# Antibody Fv replacements against a Clostridium DUF3006 protein

Target, a DUF3006 domain-containing protein from Clostridium: MRRSYIVDRIEGSFAVCEEEDGTMENISLEKIKGDIRDGVILLETCKGYFRVDEEKTREREKEVQDFMKGMWSDEE

Starting Fv: VH: QVQLVQSGAEVKKPGASVKVSCKASGYGSILLFLTWVRQAPGQGLEWMGWIDFPLGRANYAQRLQGRVTMTTDTSTSTAYMELRSLRSDDTAVYYCARVTMQFTPTNNLRLDPWGQGTLVTVSS VL: DIQMTQSPSSLSASVGDRVTITCRASQSISDNLNWYQQKPGKAPKLLISAASILQSGVPSRFSGSGSGTDFTLTISSLQPDDFATYYCQQGIIKFLTFGQGTKLEIK

Co-folded model of the target and the binder:
């Protein structure tokens, strides 16, 4: 079973994450491989271990920016 | 842990301007969108506008259009809100807050975390 | 602009009570409704997003429901820490809008 998470913020030794169904979960930083920062997508690689998916992170960032651009770009 | 730390309280006279800062800090914190919300004493929350933090592009509440300017300094991770031509009814606590879009399936925009607030008092 | 109307504006309740606060949007916002708790002298705190999703660290006695225009925040058994002002906020339309707030006081 592979679940995706998005890092909302880092608190101490944990990433506070949102799962795709909206539920919140704390994931220990020592179980995450990659450049951990706000807004990155995590993929579960094996039970309880994760990696940063840079490609999905970039795709998500573009989706958010496109949505927000529609909110801002209705003038000029 | 992203934290938003705002500048200190200000006392201003009518007709003056105020500029409130909001600095983001914390390991791994990245700001993309930020909003300003104010609250007059004993009153509710009033949205003031948004800013795209990296681009410095803002959109303002219509009631404040022409009097408010929101800017950013990406090198210091700091956002600014300037309110001009102050009136006594601008007395309020001014908050900044991070805006995030909820993960799928919704496009819901929510505000978390908030800065601690900055009291601006406008009195003669 | 979307107007958000909360009811009641204030209420008094005792520890252990079940409390219900409502929020109505002037047009459908689907489930794009957030709830905040604010204690005196403090910034608002996000409790519930998308009508029903509890945020990290929020006690399970808080719950949210609704879709479209009518939304409800429920506290199943009121605790002393829950006396505060509660705000709803629509999260989908360009100009964010808050309800006017519901002040919950100890009886």
């Amino acid at each position: 079973m592979r679940r995706s998470y998005i890092v909302d913020r880092i608190e101490g030794s944990f990433a506070v994450c949102e799962e795709e169904d909206g539920t919140m979960e704390n994931i220990s930083l020592e179980k995450i491989k990659g450049d951990i920062r706000d807004g990155v997508i995590l993929l579960e690689t094996c039970k309880g271990y994760f990696r940063v998916d840079e490609e999905k992170t970039r795709e998500r960032e573009k989706e958010v920016q496109d949505f927000m651009k529609g909110m801002w770009s209705d003038e000029e | 842990q992203v934290q938003l730390v705002q500048s200190g309280a200000e006392v201003k006279k009518p007709g003056a301007s105020v500029k409130v800062s909001c600095k983001a800090s914390g390991y791994g914190s990245i700001l993309l969108f930020l909003t300003w919300v104010r609250q007059a004493p004993g009153q509710g929350l009033e949205w003031m506008g948004w800013i795209d933090f990296p681009l410095g592009r803002a959109n303002y509440a219509q009631r404040l259009q022409g009097r408010v300017t929101m800017t950013t300094d990406t090198s210091t991770s700091t956002a600014y809100m300037e309110l001009r031509s102050l009136r006594s009814d601008d007395t309020a606590v001014y908050y900044c807050a991070r805006v995030t879009m909820q993960f799928t399936p919704t496009n819901n925009l929510r505000l978390d975390p908030w800065g601690q607030g900055t009291l601006v008092t406008v009195s003669s | 602009d979307i107007q958000m109307t909360q009811s009641p504006s204030s209420l008094s309740a005792s520890v252990g009570d079940r409390v219900t606060i409502t929020c109505r949007a002037s047009q459908s916002i689907s489930d794009n409704l957030n709830w905040y708790q604010q204690k005196p002298g403090k910034a608002p705190k996000l409790l519930i997003s998308a009508a029903s999703i509890l945020q990290s660290g929020v006690p399970s006695r808080f719950s949210g429901s609704g879709s479209g225009t009518d939304f409800t925040l429920t506290i199943s058994s009121l605790q002393p820490d829950d006396f505060a002002t509660y705000y709803c906020q629509q999260g989908i339309i360009k100009f964010l809008t808050f309800g006017q707030g519901t002040k919950l006081e100890i009886k």

The target site has two parts. Its strands and loops present Ile6 and Ile41 among charged residues such as Asp8, Arg9, Glu18 and Asp38. A helical stretch presents Arg60, followed by the hydrophobic Val64, Phe67, Met68, Met71 and Trp72.

Binder residues carry H: (heavy) or L: (light), target residues have no prefix, and numbering is sequential along each chain. Each trial is compared with the parent sequence, the best design up to that point. All structures and binding changes here are computed, with none measured experimentally.

## 1. H:Q102H/H:F103I/H:T104R

With H:Q102H/H:F103I/H:T104R in CDR-H3, predicted affinity is lower. H:Phe103 lies against Ser4, Tyr5, Ile6, Glu18, Glu19, Glu20 and Ile41, whereas isoleucine packs only with Tyr5, Ile6 and Glu20. H:His102 adds a hydrogen bond to Glu18 and H:Arg104 meets Glu20. The lost aromatic packing may outweigh these gains, though the replacements are not separated.

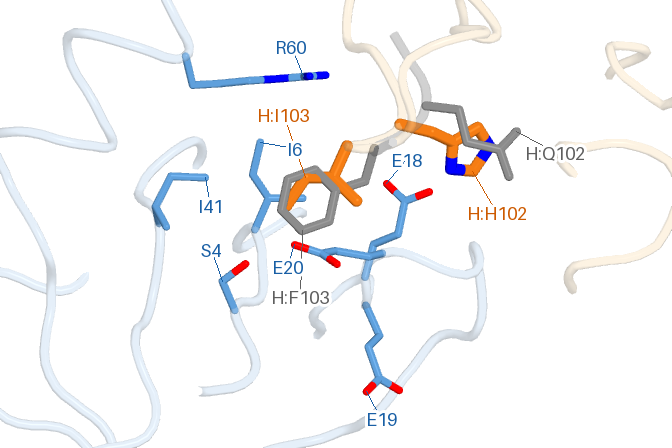
H:F103I and H:Q102H near Ile6, Glu18 and Arg60, with old side chains gray, new ones orange and target residues blue. These views use one predicted model apiece and draw its polar contacts as dashes; the text follows the consensus of the predictions, so the two can differ.

## 2. H:G28D/H:S29E/H:F103L

H:G28D/H:S29E/H:F103L is predicted to bind far worse. The variant cannot be placed reliably, so only the old contacts offer clues. H:Gly28 and H:Ser29 in CDR-H1 sit beside Asp38, which could repel the new carboxylates, and leucine probably covers less of the surface under H:Phe103.

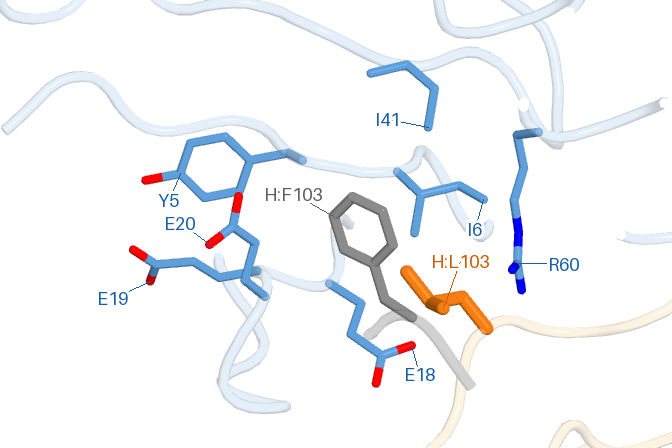
H:F103L with Tyr5, Ile6, Glu18 and Ile41.

## 3. H:F103P/H:N107P/L:I53F

The predicted effect of H:F103P/H:N107P/L:I53F is negative. H:Pro103 keeps only Ile6, Glu18 and Glu20 as packing partners and loses the backbone hydrogen bond to Glu18, consistent with proline's missing amide hydrogen. H:Pro107 still touches Phe67, and L:Phe53 in CDR-L2 extends from Gly22 to Asp21. Position 103 seems the likeliest cost, although either proline could distort the loop.

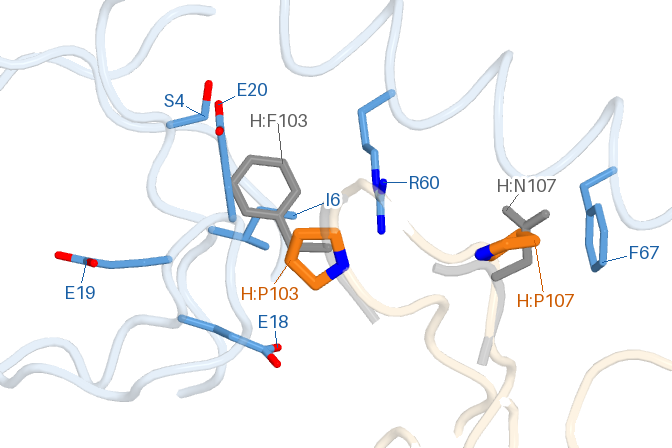
H:F103P and H:N107P with Ile6, Glu18, Glu20 and Phe67.

## 4. H:R98V/H:F103L/H:L109M

By the model, H:R98V/H:F103L/H:L109M is much less likely to bind. No dependable complex emerges. Valine cannot reproduce the salt bridges from H:Arg98 to Asp8 and Asp38, leucine removes the ring at 103, and methionine may alter how position 109 meets Phe67 and Met68. Any of these could contribute.

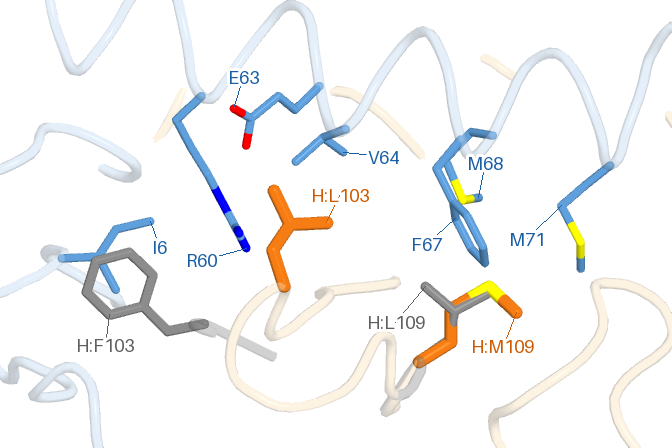
H:F103L and H:L109M laid onto the parent's pose, near Ile6, Phe67 and Met68.

## 5. H:R98W

H:R98W alone is expected to hurt binding. At the base of CDR-H3, arginine pairs with Asp8 and Asp38 and hydrogen-bonds to the Asp8 backbone. Tryptophan makes no lasting target contact, suggesting that bulk cannot substitute for positive charge beside this acidic patch.

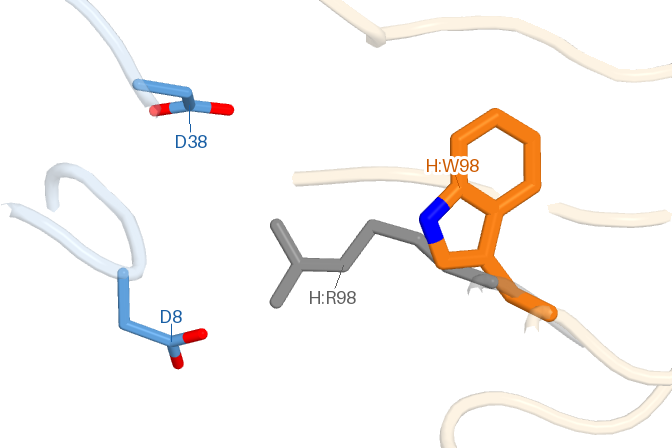
H:R98W with Asp8 and Asp38.

## 6. H:Y27H/H:F103Y/H:R110M

Predicted affinity is far lower for H:Y27H/H:F103Y/H:R110M, and its binding geometry is uncertain. Methionine forfeits the salt bridge between H:Arg110 and Glu18. Histidine may also disturb the packing of H:Tyr27 against Ile10, while tyrosine adds a hydroxyl to an already closely surrounded ring at 103.

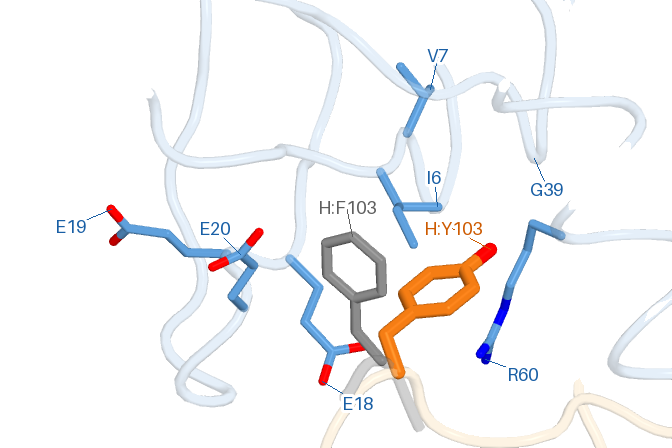
H:F103Y with Ile6, Val7, Glu18 and Gly39.

## 7. H:L109N

H:L109N has a strongly negative predicted effect. The CDR-H3 leucine rests against Phe67 and Met68, while the asparagine variant has no trustworthy placement. A polar amide is probably a poor match for this hydrophobic helix face, where it would shed water without finding hydrogen-bond partners.

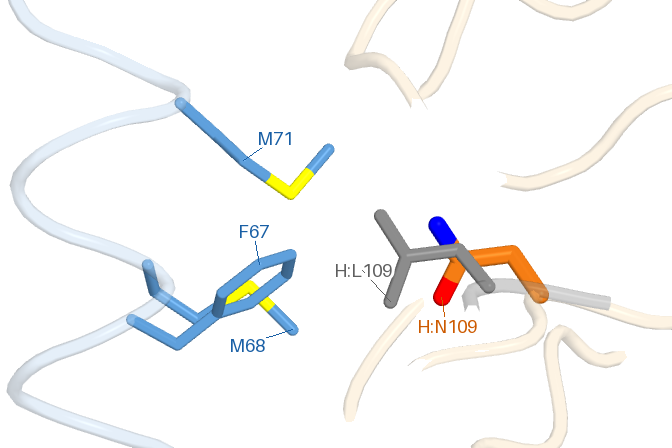
H:L109N with Phe67, Met68 and Met71.

## 8. H:M101F

H:M101F is predicted to bind better and becomes the parent sequence. Like methionine, phenylalanine contacts Val64 and Phe67 and keeps a backbone hydrogen bond to Arg60, but it also reaches Met68. The broad, rigid ring plausibly covers the helix more fully. The gain comes despite the loss of the H:Arg98 salt bridge to Asp38.

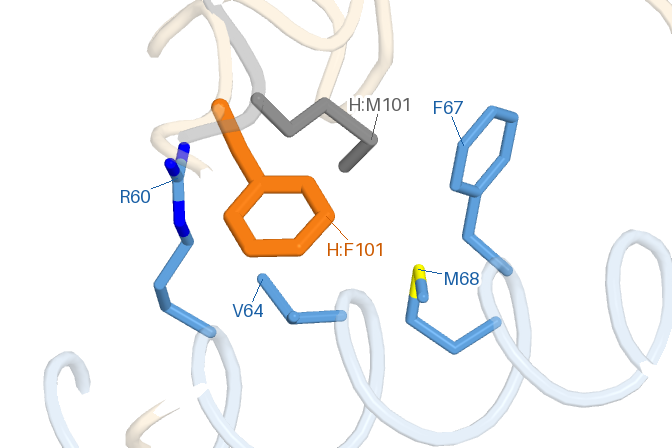
H:M101F with Arg60, Val64, Phe67 and Met68.

## 9. H:F103H

H:F103H lowers predicted affinity. Histidine hydrogen-bonds to Ser4 and retains much of the packing, but loses Ile41. Nearby, H:Phe101 and H:Thr106 lose hydrogen bonds to Arg60 while H:Asn107 gains one. This single replacement suggests that the site prefers phenylalanine's larger, nonpolar ring.

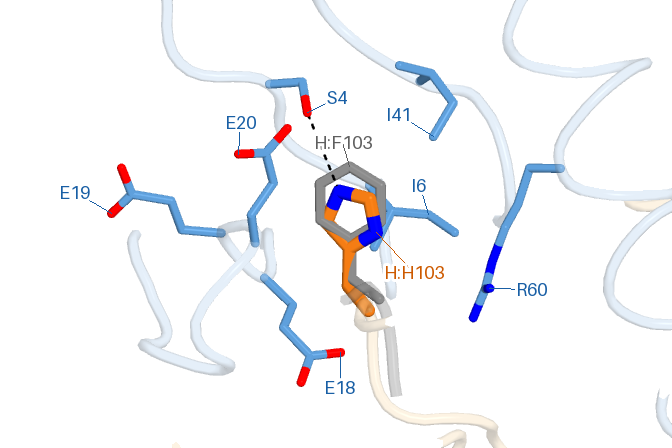
H:F103H with Ser4, Ile6, Glu18 and Ile41.

## 10. H:R110N

With H:R110N, the Fv is far less likely to bind, by the model, and no reliable arrangement is found. Asparagine is short and neutral, so it cannot preserve the salt bridge to Glu18. That charge pair appears important, which also fits the result with methionine in trial 6.

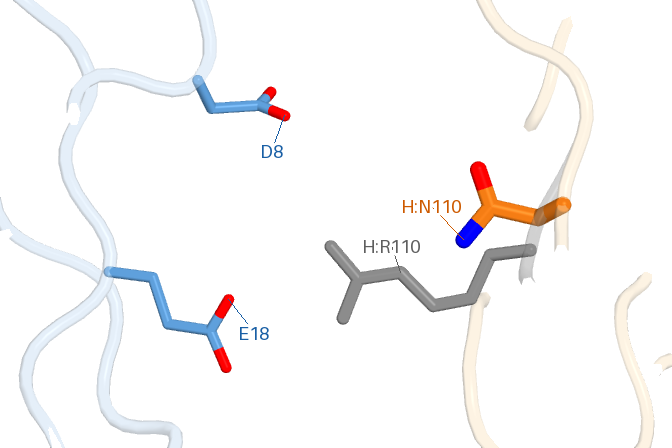
H:R110N with Asp8 and Glu18.

## 11. H:R57K/H:T106I/L:I53F

Predicted affinity is higher with H:R57K/H:T106I/L:I53F, and all three enter the parent sequence. H:Ile106 gives up threonine's hydrogen bonds to Arg60 and Glu63 but extends its packing to Phe67. In CDR-H2, H:Lys57 lies against Trp72, whereas arginine paired with Glu76. L:Phe53 spreads from Gyl22's neighbourhood onto Asp21 and Thr23.

Broader nonpolar contact may explain the gain, but no single replacement can be credited. L:I53F also appears in trial 3, which suggests that the prolines caused that setback.

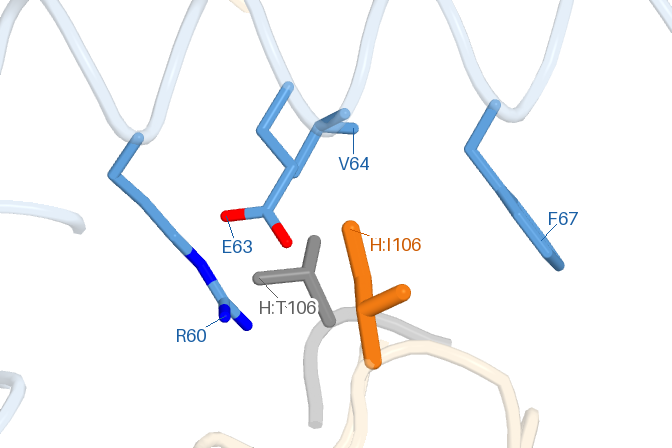
H:T106I with Arg60, Glu63, Val64 and Phe67.

## 12. H:G28R/H:T100V/L:L96V

H:G28R/H:T100V/L:L96V is expected to help, and the set is carried forward. H:Arg28 keeps glycine's backbone hydrogen bond to Asp38, adds a salt bridge to Asp35 and lies along Arg37 despite their like charges. Position H:100 still only grazes Asp8, and L:96 has no persistent contact before or after.

Elsewhere, L:Ser56 gains a hydrogen bond to Asn26 and L:Lys94 one to the Met71 backbone, while H:Leu109 loses Phe67. The arginine is the most visible explanation, but it is not tested alone.

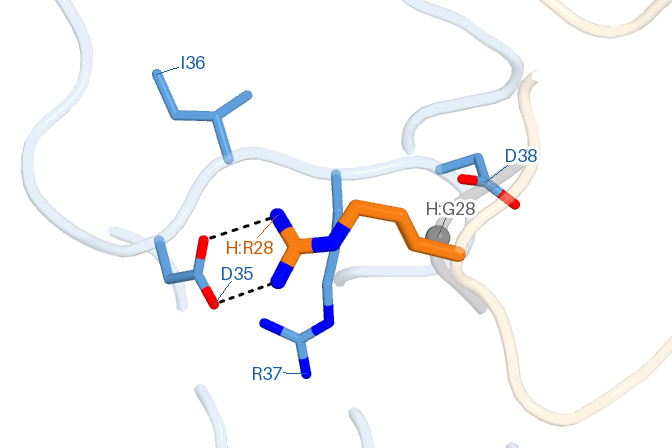
H:G28R with Asp35, Arg37 and Asp38.

## 13. H:Q102L

H:Q102L is predicted to bind much worse. Leucine keeps the backbone hydrogen bond to Arg60 and adds packing against Ile6, Asp8 and Glu18. However, H:Arg98 loses its bond to the Asp8 backbone, and H:Phe101 loses its contacts with Arg60 and Phe67. Pressing a side chain against these acidic residues may unsettle more valuable neighbouring interactions.

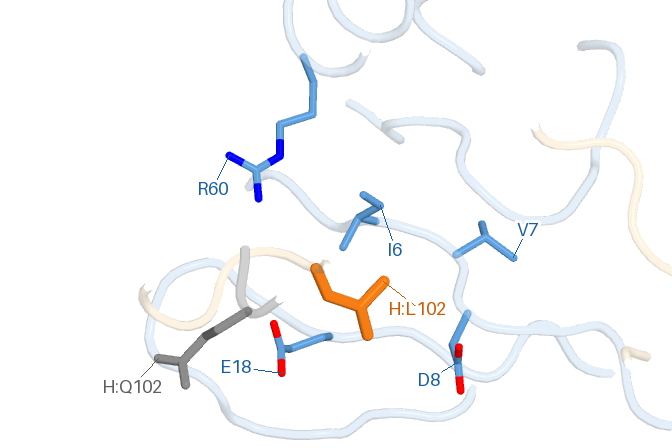
H:Q102L with Ile6, Asp8, Glu18 and Arg60.

## 14. H:D52S

H:D52S leaves predicted affinity about the same and is not kept. The CDR-H2 aspartate has no stable target contact, whereas serine touches Trp72 and H:Leu55 now meets Met68 and Trp72. L:Lys94 loses its hold on Met71, so gains and losses may cancel.

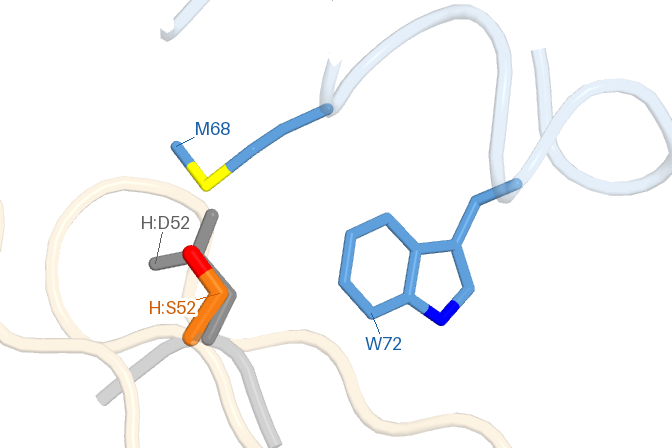
H:D52S with Met68 and Trp72.

## 15. H:Y27W/H:L31F/H:V100I

For H:Y27W/H:L31F/H:V100I, the predicted effect is negative. H:Phe31 keeps Glu61 but trades leucine's contacts with Val64 and Gln65 for Gly39. Positions H:27 and H:100 hardly engage the target either way. H:Arg28 and H:Ser29 lose their backbone hydrogen bonds to Asp38, although H:Arg98 regains its salt bridge there. The larger rings may displace CDR-H1.

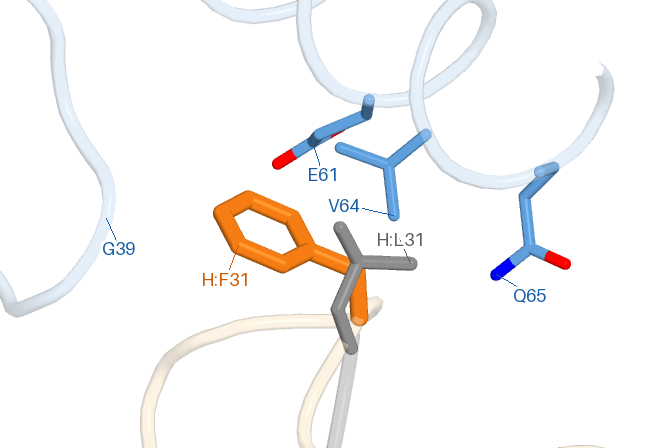
H:L31F with Gly39, Glu61, Val64 and Gln65.

## 16. H:N107G

The predicted effect of H:N107G is roughly neutral, so the parent sequence stays. Asparagine leans on Phe67, which glycine scarcely reaches. That contact apparently contributes little, perhaps because H:Phe101 and H:Ile106 already cover the ring.

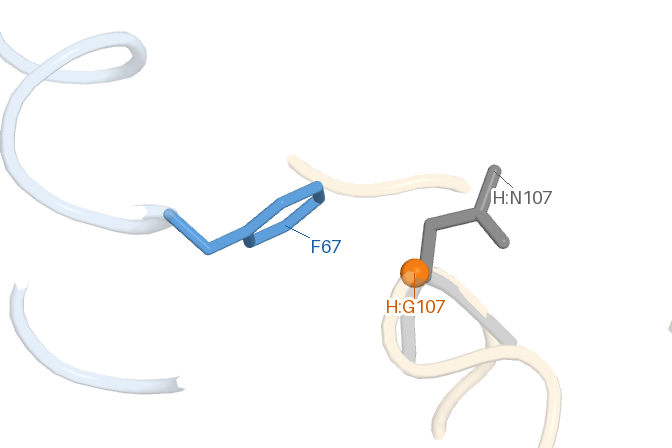
H:N107G with Phe67.

## Final design

The best design comes from trial 12 and carries H:G28R/H:R57K/H:T100V/H:M101F/H:T106I/L:I53F/L:L96V. It is predicted to bind far better than the starting Fv, with a confidently modelled interface.

Final Fv: VH: QVQLVQSGAEVKKPGASVKVSCKASGYRSILLFLTWVRQAPGQGLEWMGWIDFPLGKANYAQRLQGRVTMTTDTSTSTAYMELRSLRSDDTAVYYCARVVFQFTPINNLRLDPWGQGTLVTVSS VL: DIQMTQSPSSLSASVGDRVTITCRASQSISDNLNWYQQKPGKAPKLLISAASFLQSGVPSRFSGSGSGTDFTLTISSLQPDDFATYYCQQGIIKFVTFGQGTKLEIK

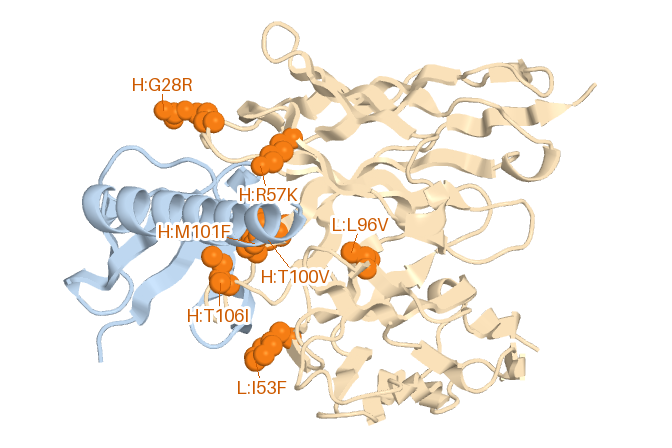
The final complex, with the target pale blue, the binder pale orange and side chains that differ from the start as orange spheres.

## What this target wants from a binder

The predictions favor a CDR-H3 that spans both parts of the site. On the strands, they favor H:Phe103 against Tyr5, Ile6 and Ile41, with H:Arg98 and H:Arg110 pairing with Asp8 and Glu18. On the helix, they favor hydrophobic side chains around Val64, Phe67 and Met68, especially H:Phe101. Leucine is also preferred at H:109, as tested in the starting design. H:Ile106, H:Arg28 near Asp35 and L:Phe53 over Gly22 look useful, but their support comes only from combined replacements.

The models argue against replacing H:Phe103, removing the charge at H:98 or H:110, and placing asparagine at H:109 or leucine at H:102. More tentatively, they disfavor acidic residues beside Asp38 and bulkier rings in CDR-H1. Extra contacts alone do not ensure higher predicted affinity, particularly when existing ones are lost to make them.